The target was tryptophanase from Mycobacterium, possibly just one domain of it.

Target sequence: MSTSDEVTFAWALTTEAHELFTPRERAWICITLGAGDSTRVVEHLLNAIAKHELTLTDDLVDSAFDWFVGFMGTDKEPRLRALVKSLRSPPLTPPQTSADWLPRAQRVVRRVPRTR

Starting antibody Fv, numbered sequentially along each chain: VH: DVQLQESGPSLVKPSQTLSLTCSVTGDSITRSSYSWIRKFPGNRLEYMGFVSYNGNAYYNPSLKSRISITRDTSKNQYYLDLNSVTTEDTATYYCANRSGTYWGQGTLVTVSA VL: DIVLTQSPATLSVTPGNSVSLSCRASQSIDGYIHWYQQKSHESPRLLIKYVDFLQSGIPSRFSGSGSGTDFTLSINSVETEDFGMYFCQQRLRGISTFGGGTKLEIK

Folding the sequences together gives this model.
């Protein structure tokens, strides 16, 4: 993940998790990002999110894994792997049954094609 | 809960444009990236392309200029247009978010004269 | 283009036995490998992201492993509801690709 992408990711995490932080912690986030230490902010945010069991969107969980891949082979890898694996996303929905398999009455609920 | 549902014709003639709609409920399509994927007879999956959360579209090179993926954020829908179809485009078409955690039910589209 | 080769194409197993499904990439994919299950007449179901990240709600008998170009989905003590198709997917950048699938069937 590039430094520009990491800053964008840090802000997205801050937005999702802002209710977890005191005014002092929010100030630290802003100051530390402004100083260019986006890696430190991302790790701090992910630790807080994991500790409070905050559910992230699937896209943010994917971004956390993209962030982590940059640390593979470093001494941080075991700690960061455990951290990103602990993140919560919404439960998967059950697989949907094909409309062609549904009973005739249920097939009537298929959407009518629309104009654009 | 987020739900996706495909809609459109089940039969398309060769050389026509296949047009499908995916309706998304339970969240705004501007919060995620959304994909079109198809399954051919014989259980082969092909990733067709996606529209990103900011509205940019990305396409499988094998479909080149035949494919268009667009969206309408006011209707919370995104669309597939596949031009100049042949019988080889007969497949079950799925919409899904890019993360692969939400899928529609799939819709079978048969291309036949 | 990154090609994913799944083997075997069909795997017959008696319930209670353990199996491993192979996915080989034509080039290194940096751990951007995901696994799906698809049963007859159902949409695909995501099982595992990023080699070994088991998705919420997926039974713990499913696990993933591998690195570089060689990846494995393992099912410990296969249950009757596990029969169906299994696909690997790479999502390194841009457009992803799927493997050809492995059919898991009752022996």

Nothing was measured in the laboratory: all structures were predicted, and each mutation's effect was judged from the computed interface.

## Design 1: light-chain Phe53Tyr

Light-chain Phe53, in CDR-L2, lay against target Phe65 and Lys85. Adding a hydroxyl was predicted to be tolerated, and the starting design remained the baseline. Tyrosine kept both neighbours, reached target Val61 and hydrogen-bonded to the target's Leu87 backbone. The binder shifted, however, and light-chain Asp52 lost its salt bridge to target Arg81, perhaps offsetting the additions.

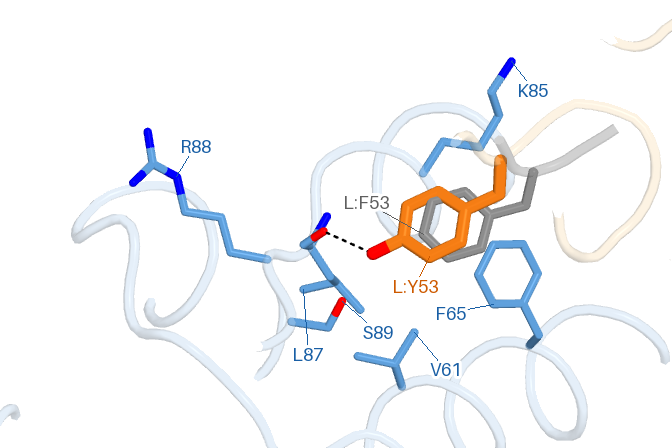
Light-chain Phe53Tyr near target Val61, Phe65, Lys85 and Leu87, with the old side chain gray, the new one orange and target residues blue. The close-ups each come from a single predicted structure, whose polar contacts are dashed; only those that persist from model to model count as bonds in the text.

## Design 2: heavy-chain Ser32Asn

Heavy-chain Ser32, in CDR-H1, only grazed target Asp59. Asparagine brought a large predicted gain and entered the baseline. It rested against Asp59 and hydrogen-bonded to the target backbone at Asp58 and Asp59, while heavy-chain Thr101 let go of Asp58. The longer amide probably reached main-chain groups that serine could not.

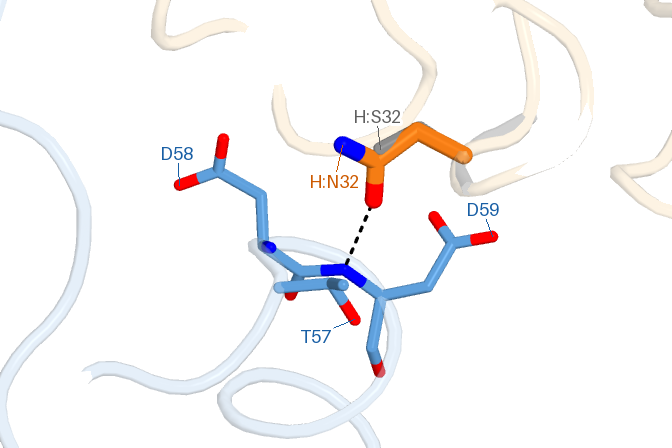
Heavy-chain Ser32Asn beside target Thr57, Asp58 and Asp59.

## Design 3: heavy-chain Asn32Val/Tyr102Asp

Heavy-chain Asn32 held the target backbone at Asp58 and Asp59, while Tyr102, in CDR-H3, brushed target Asp58, Pro90, Pro91 and Thr93. The pair ranked far worse than the baseline, and the complex could not be modelled reliably. Valine's side chain cannot hydrogen-bond, and aspartate adds negative charge near an acidic surface; either could have contributed.

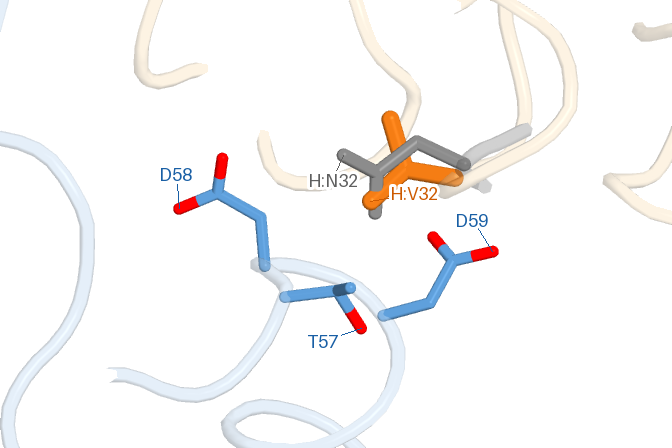
Heavy-chain Asn32Val laid onto the baseline pose near target Asp58 and Asp59.

## Design 4: heavy-chain Arg31Thr/light-chain Phe53Gln

Heavy-chain Arg31 formed a salt bridge with target Glu16 and leaned on target Thr57. Light-chain Phe53 sat among target Phe65, Phe68, Arg81 and Val84. Replacing both was predicted to be severely damaging. No trustworthy binding geometry emerged, possibly because a charge pair and an aromatic contact were removed together.

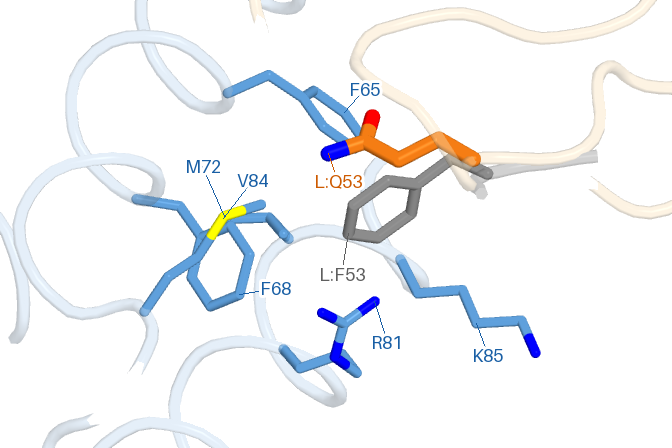
Light-chain Phe53Gln laid onto the baseline pose near target Phe65, Phe68, Arg81 and Val84.

## Design 5: heavy-chain Tyr102Trp/light-chain Tyr50Arg

Heavy-chain Tyr102 was peripheral, whereas light-chain Tyr50, in CDR-L2, hydrogen-bonded to the side chain and backbone of target Asp62 and covered target Phe65 and Val69. The result was a large predicted loss. In a different pose, tryptophan found no consistent partner, while arginine paired with Asp62 and touched Phe65 but missed Val69. A salt bridge may have been a poor substitute for the ring, though tryptophan could share the blame.

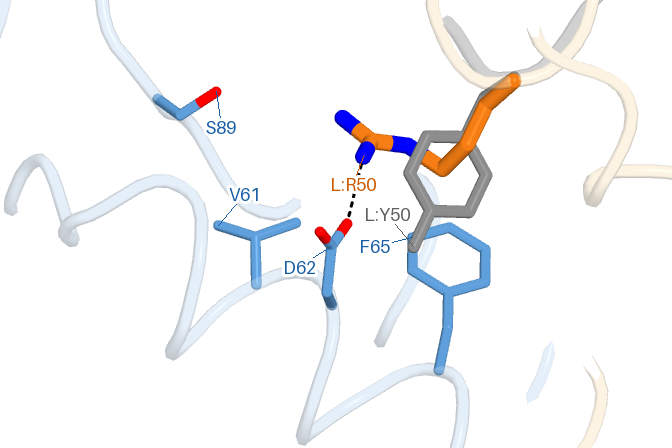
Light-chain Tyr50Arg near target Asp62 and Phe65.

## Design 6: light-chain Phe53Met/Gln55Trp

Light-chain Phe53 occupied the largely nonpolar patch around target Phe65, and Gln55 skimmed target Leu92. This design ranked far worse, with no dependable placement of the binder. Losing one ring and introducing a bulky one nearby may both have disturbed the fit.

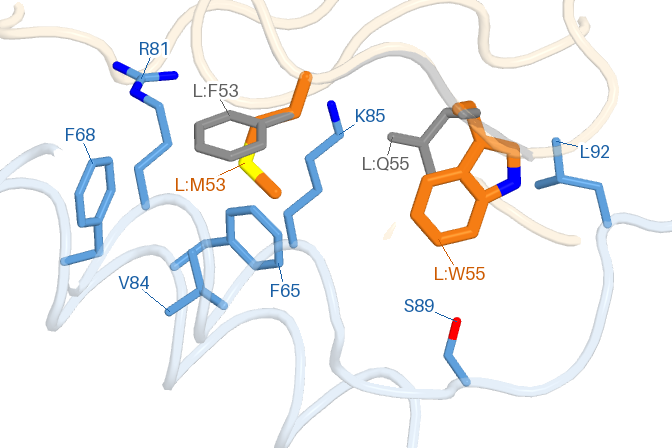
Light-chain Phe53Met/Gln55Trp laid onto the baseline pose near target Phe65, Val84 and Leu92.

## Design 7: light-chain Phe53Met

Here light-chain Phe53, the neighbour of target Phe65, Phe68, Arg81 and Val84, was replaced alone. Methionine was predicted to be damaging. It touched only target Phe65 and Lys85, suggesting that a flexible hydrophobic chain covered the patch less well than a ring. The milder loss than in design 6 implied that tryptophan had added harm there.

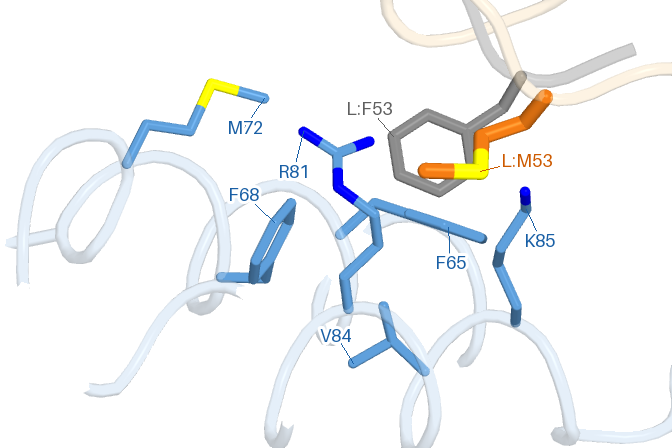
Light-chain Phe53Met near target Phe65, Phe68, Val84 and Lys85.

## Design 8: heavy-chain Tyr102Asp

Heavy-chain Tyr102 made only glancing contact with target Asp58 and the loop around target Pro91. Aspartate ranked worse than the baseline. The binder docked differently, with the new carboxylate close to Asp58, so repulsion was a likely cause. Design 3 had fallen further, suggesting that its valine was also costly.

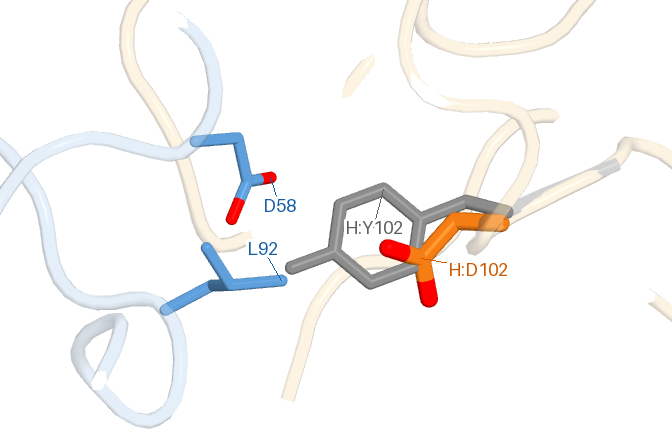
Heavy-chain Tyr102Asp near target Asp58 and Leu92.

## Design 9: heavy-chain Asn54Ser

Heavy-chain Asn54, in CDR-H2, had no persistent contact with the target. Shortening it to serine produced a predicted loss. Serine found no partner either, although the binder moved and heavy-chain Thr101 left target Leu92. The contacts at the mutated site did not explain the result.

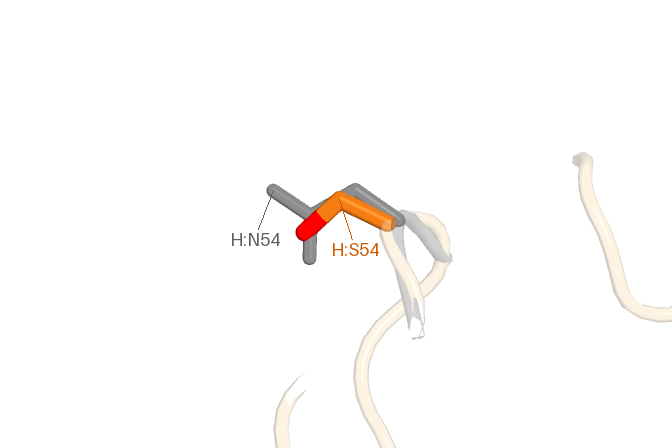
Heavy-chain Asn54Ser, with no target residue near enough to draw.

## Design 10: light-chain Tyr50Met

Light-chain Tyr50 joined hydrogen bonds at target Asp62 with nonpolar contact at target Phe65 and Val69. The mutation was predicted to be damaging. Methionine retained only Phe65, and light-chain Phe53 slipped off target Phe68 and Val84. New heavy-chain contacts with target Asp58 apparently could not make up for the missing ring and hydroxyl.

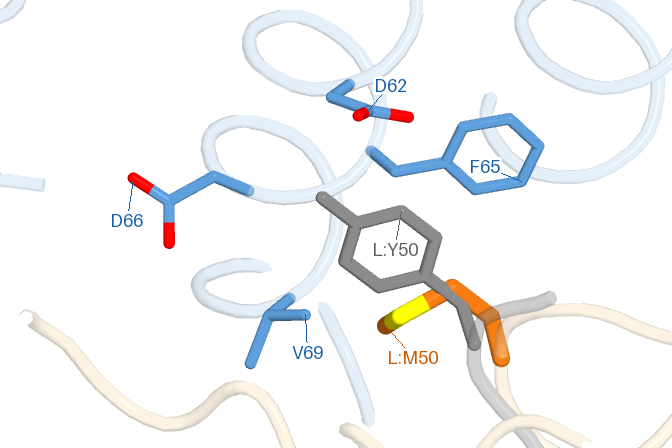
Light-chain Tyr50Met near target Asp62, Phe65 and Val69.

## Design 11: heavy-chain Ser99Asp/light-chain Ser56Ala

Heavy-chain Ser99, in CDR-H3, hydrogen-bonded to the target's Asp58 backbone, and light-chain Ser56 lightly touched target Leu92. Together the mutations ranked far worse. Aspartate sat near the like-charged Asp58, alanine had no lasting contact, and heavy-chain Asn32 no longer rested against target Asp59. Repulsion seemed the likelier cause, but neither mutation was tested alone.

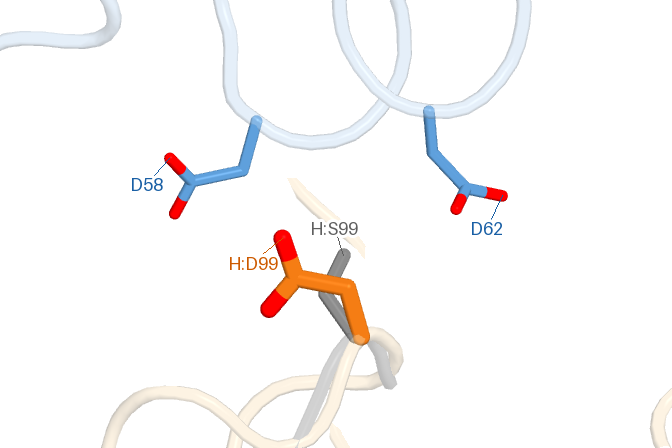
Heavy-chain Ser99Asp near target Asp58 and Asp62.

## Design 12: heavy-chain Arg98Tyr/Thr101Arg

In CDR-H3, heavy-chain Arg98 just reached target Asp59, and Thr101 lay against target Leu92. The pair was predicted to be advantageous, and both mutations joined the baseline. In a new pose, Arg101 formed a salt bridge with target Asp58, while Tyr98 only brushed target Asp59 and Asp62. A better-placed positive charge may explain the gain, although the two contributions were not separated.

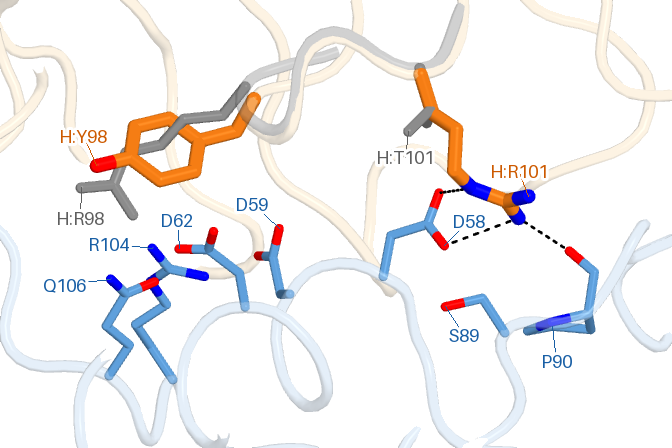
Heavy-chain Arg98Tyr/Thr101Arg near target Asp58, Asp59, Asp62 and Ser89.

## Design 13: light-chain Tyr32Lys/Gln55Glu

Light-chain Tyr32, in CDR-L1, hydrogen-bonded to target Asp66 and lay against it and target Val69; light-chain Gln55 now had no regular partner. This design ranked better and became the baseline. The binder reoriented, with lysine keeping both neighbours and forming a salt bridge to Asp66, and glutamate grazing target Leu92. Lysine plausibly supplied both charge and nonpolar contact, though glutamate may also have helped.

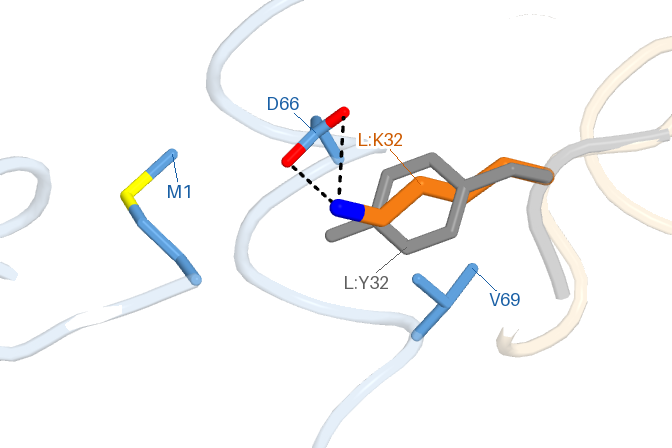
Light-chain Tyr32Lys beside target Asp66 and Val69.

## Design 14: heavy-chain Arg31Phe/Tyr102Lys

Heavy-chain Arg31 still engaged target Glu16 and Thr57, and Tyr102 now hydrogen-bonded to the target backbone at Pro90 and Pro91 and touched target Thr93. The exchange was predicted to be tolerated, leaving the baseline unchanged. Lysine made no stable contact, but in a different pose phenylalanine settled against target Pro91, Thr93 and Pro94. That nonpolar contact may have balanced the lost polar ones.

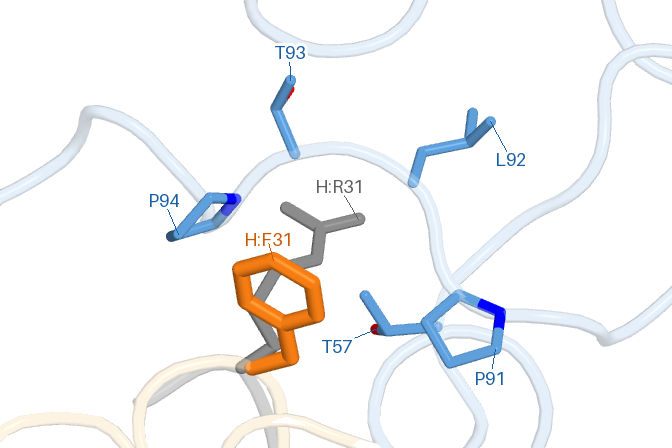
Heavy-chain Arg31Phe near target Pro91, Thr93 and Pro94.

## Design 15: heavy-chain Arg31Lys/light-chain Tyr50Lys

Heavy-chain Arg31 paired with target Glu16, while light-chain Tyr50 spanned target Asp62, Phe65, Asp66 and Val69. The lysines gave a large predicted loss. Heavy-chain Lys31 missed Glu16, though light-chain Lys50 formed salt bridges with Asp62 and Asp66 and still touched Phe65 and Val69. Heavy-chain framework residues Leu4 and Trp103 also lost their backbone hydrogen bonds to target Gln96. Charge alone apparently did not preserve the fit, but the responsible mutation remained uncertain.

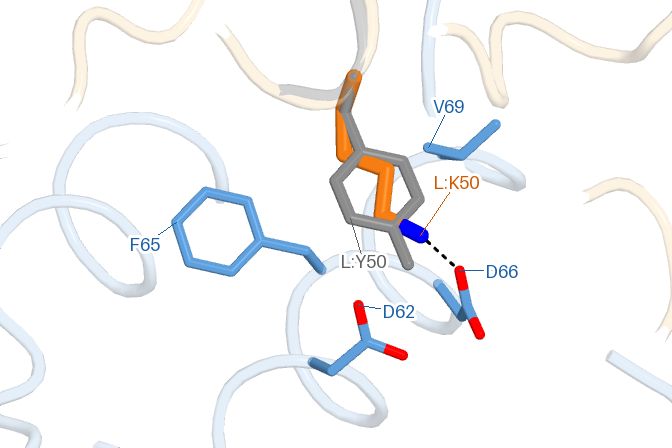
Light-chain Tyr50Lys near target Asp62, Phe65, Asp66 and Val69.

## The resulting antibody

Design 13 was the best overall, carrying heavy-chain Ser32Asn/Arg98Tyr/Thr101Arg and light-chain Tyr32Lys/Gln55Glu. It ranked far better than the start, with a confidently predicted interface.

Final sequence: VH: DVQLQESGPSLVKPSQTLSLTCSVTGDSITRNSYSWIRKFPGNRLEYMGFVSYNGNAYYNPSLKSRISITRDTSKNQYYLDLNSVTTEDTATYYCANYSGRYWGQGTLVTVSA VL: DIVLTQSPATLSVTPGNSVSLSCRASQSIDGKIHWYQQKSHESPRLLIKYVDFLESGIPSRFSGSGSGTDFTLSINSVETEDFGMYFCQQRLRGISTFGGGTKLEIK

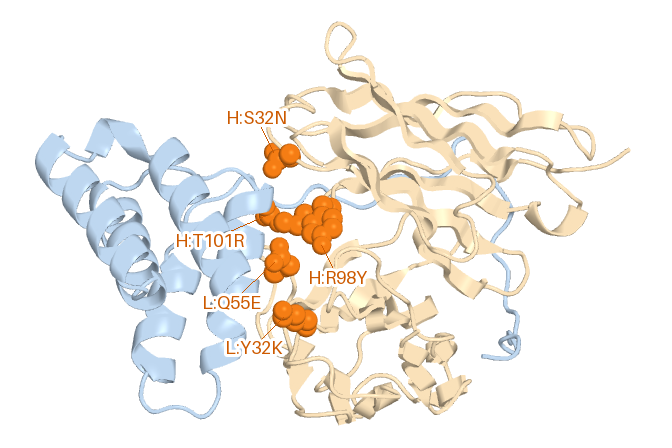
The final complex, with the target pale blue, the binder pale orange and side chains that differ from the start as orange spheres.

## What the target wants

The predictions favored hydrogen-bond donors and well-placed positive charges along the target's acidic helix. Heavy-chain Asn32 held the backbone at target Asp58 and Asp59, while heavy-chain Arg101, light-chain Arg91 and light-chain Lys32 paired with target Asp58, Asp62 and Asp66, respectively. Only the asparagine's benefit was isolated.

Around target Phe65, they favored aromatic rings: tyrosine at light-chain 50 and phenylalanine at light-chain 53, where tyrosine was also tolerated in the starting design. Framework residues of both chains held the target loop from Pro95 to Asp100, but were never mutated. Heavy-chain Arg31 and Tyr102 added contacts, yet could be replaced together by phenylalanine and lysine.

The predictions disfavored aspartate at heavy-chain 102, and probably 99, near target Asp58, along with serine at heavy-chain 54. Every design that gave up the ring at light-chain 50 or 53 ranked worse, even when the replacement made salt bridges.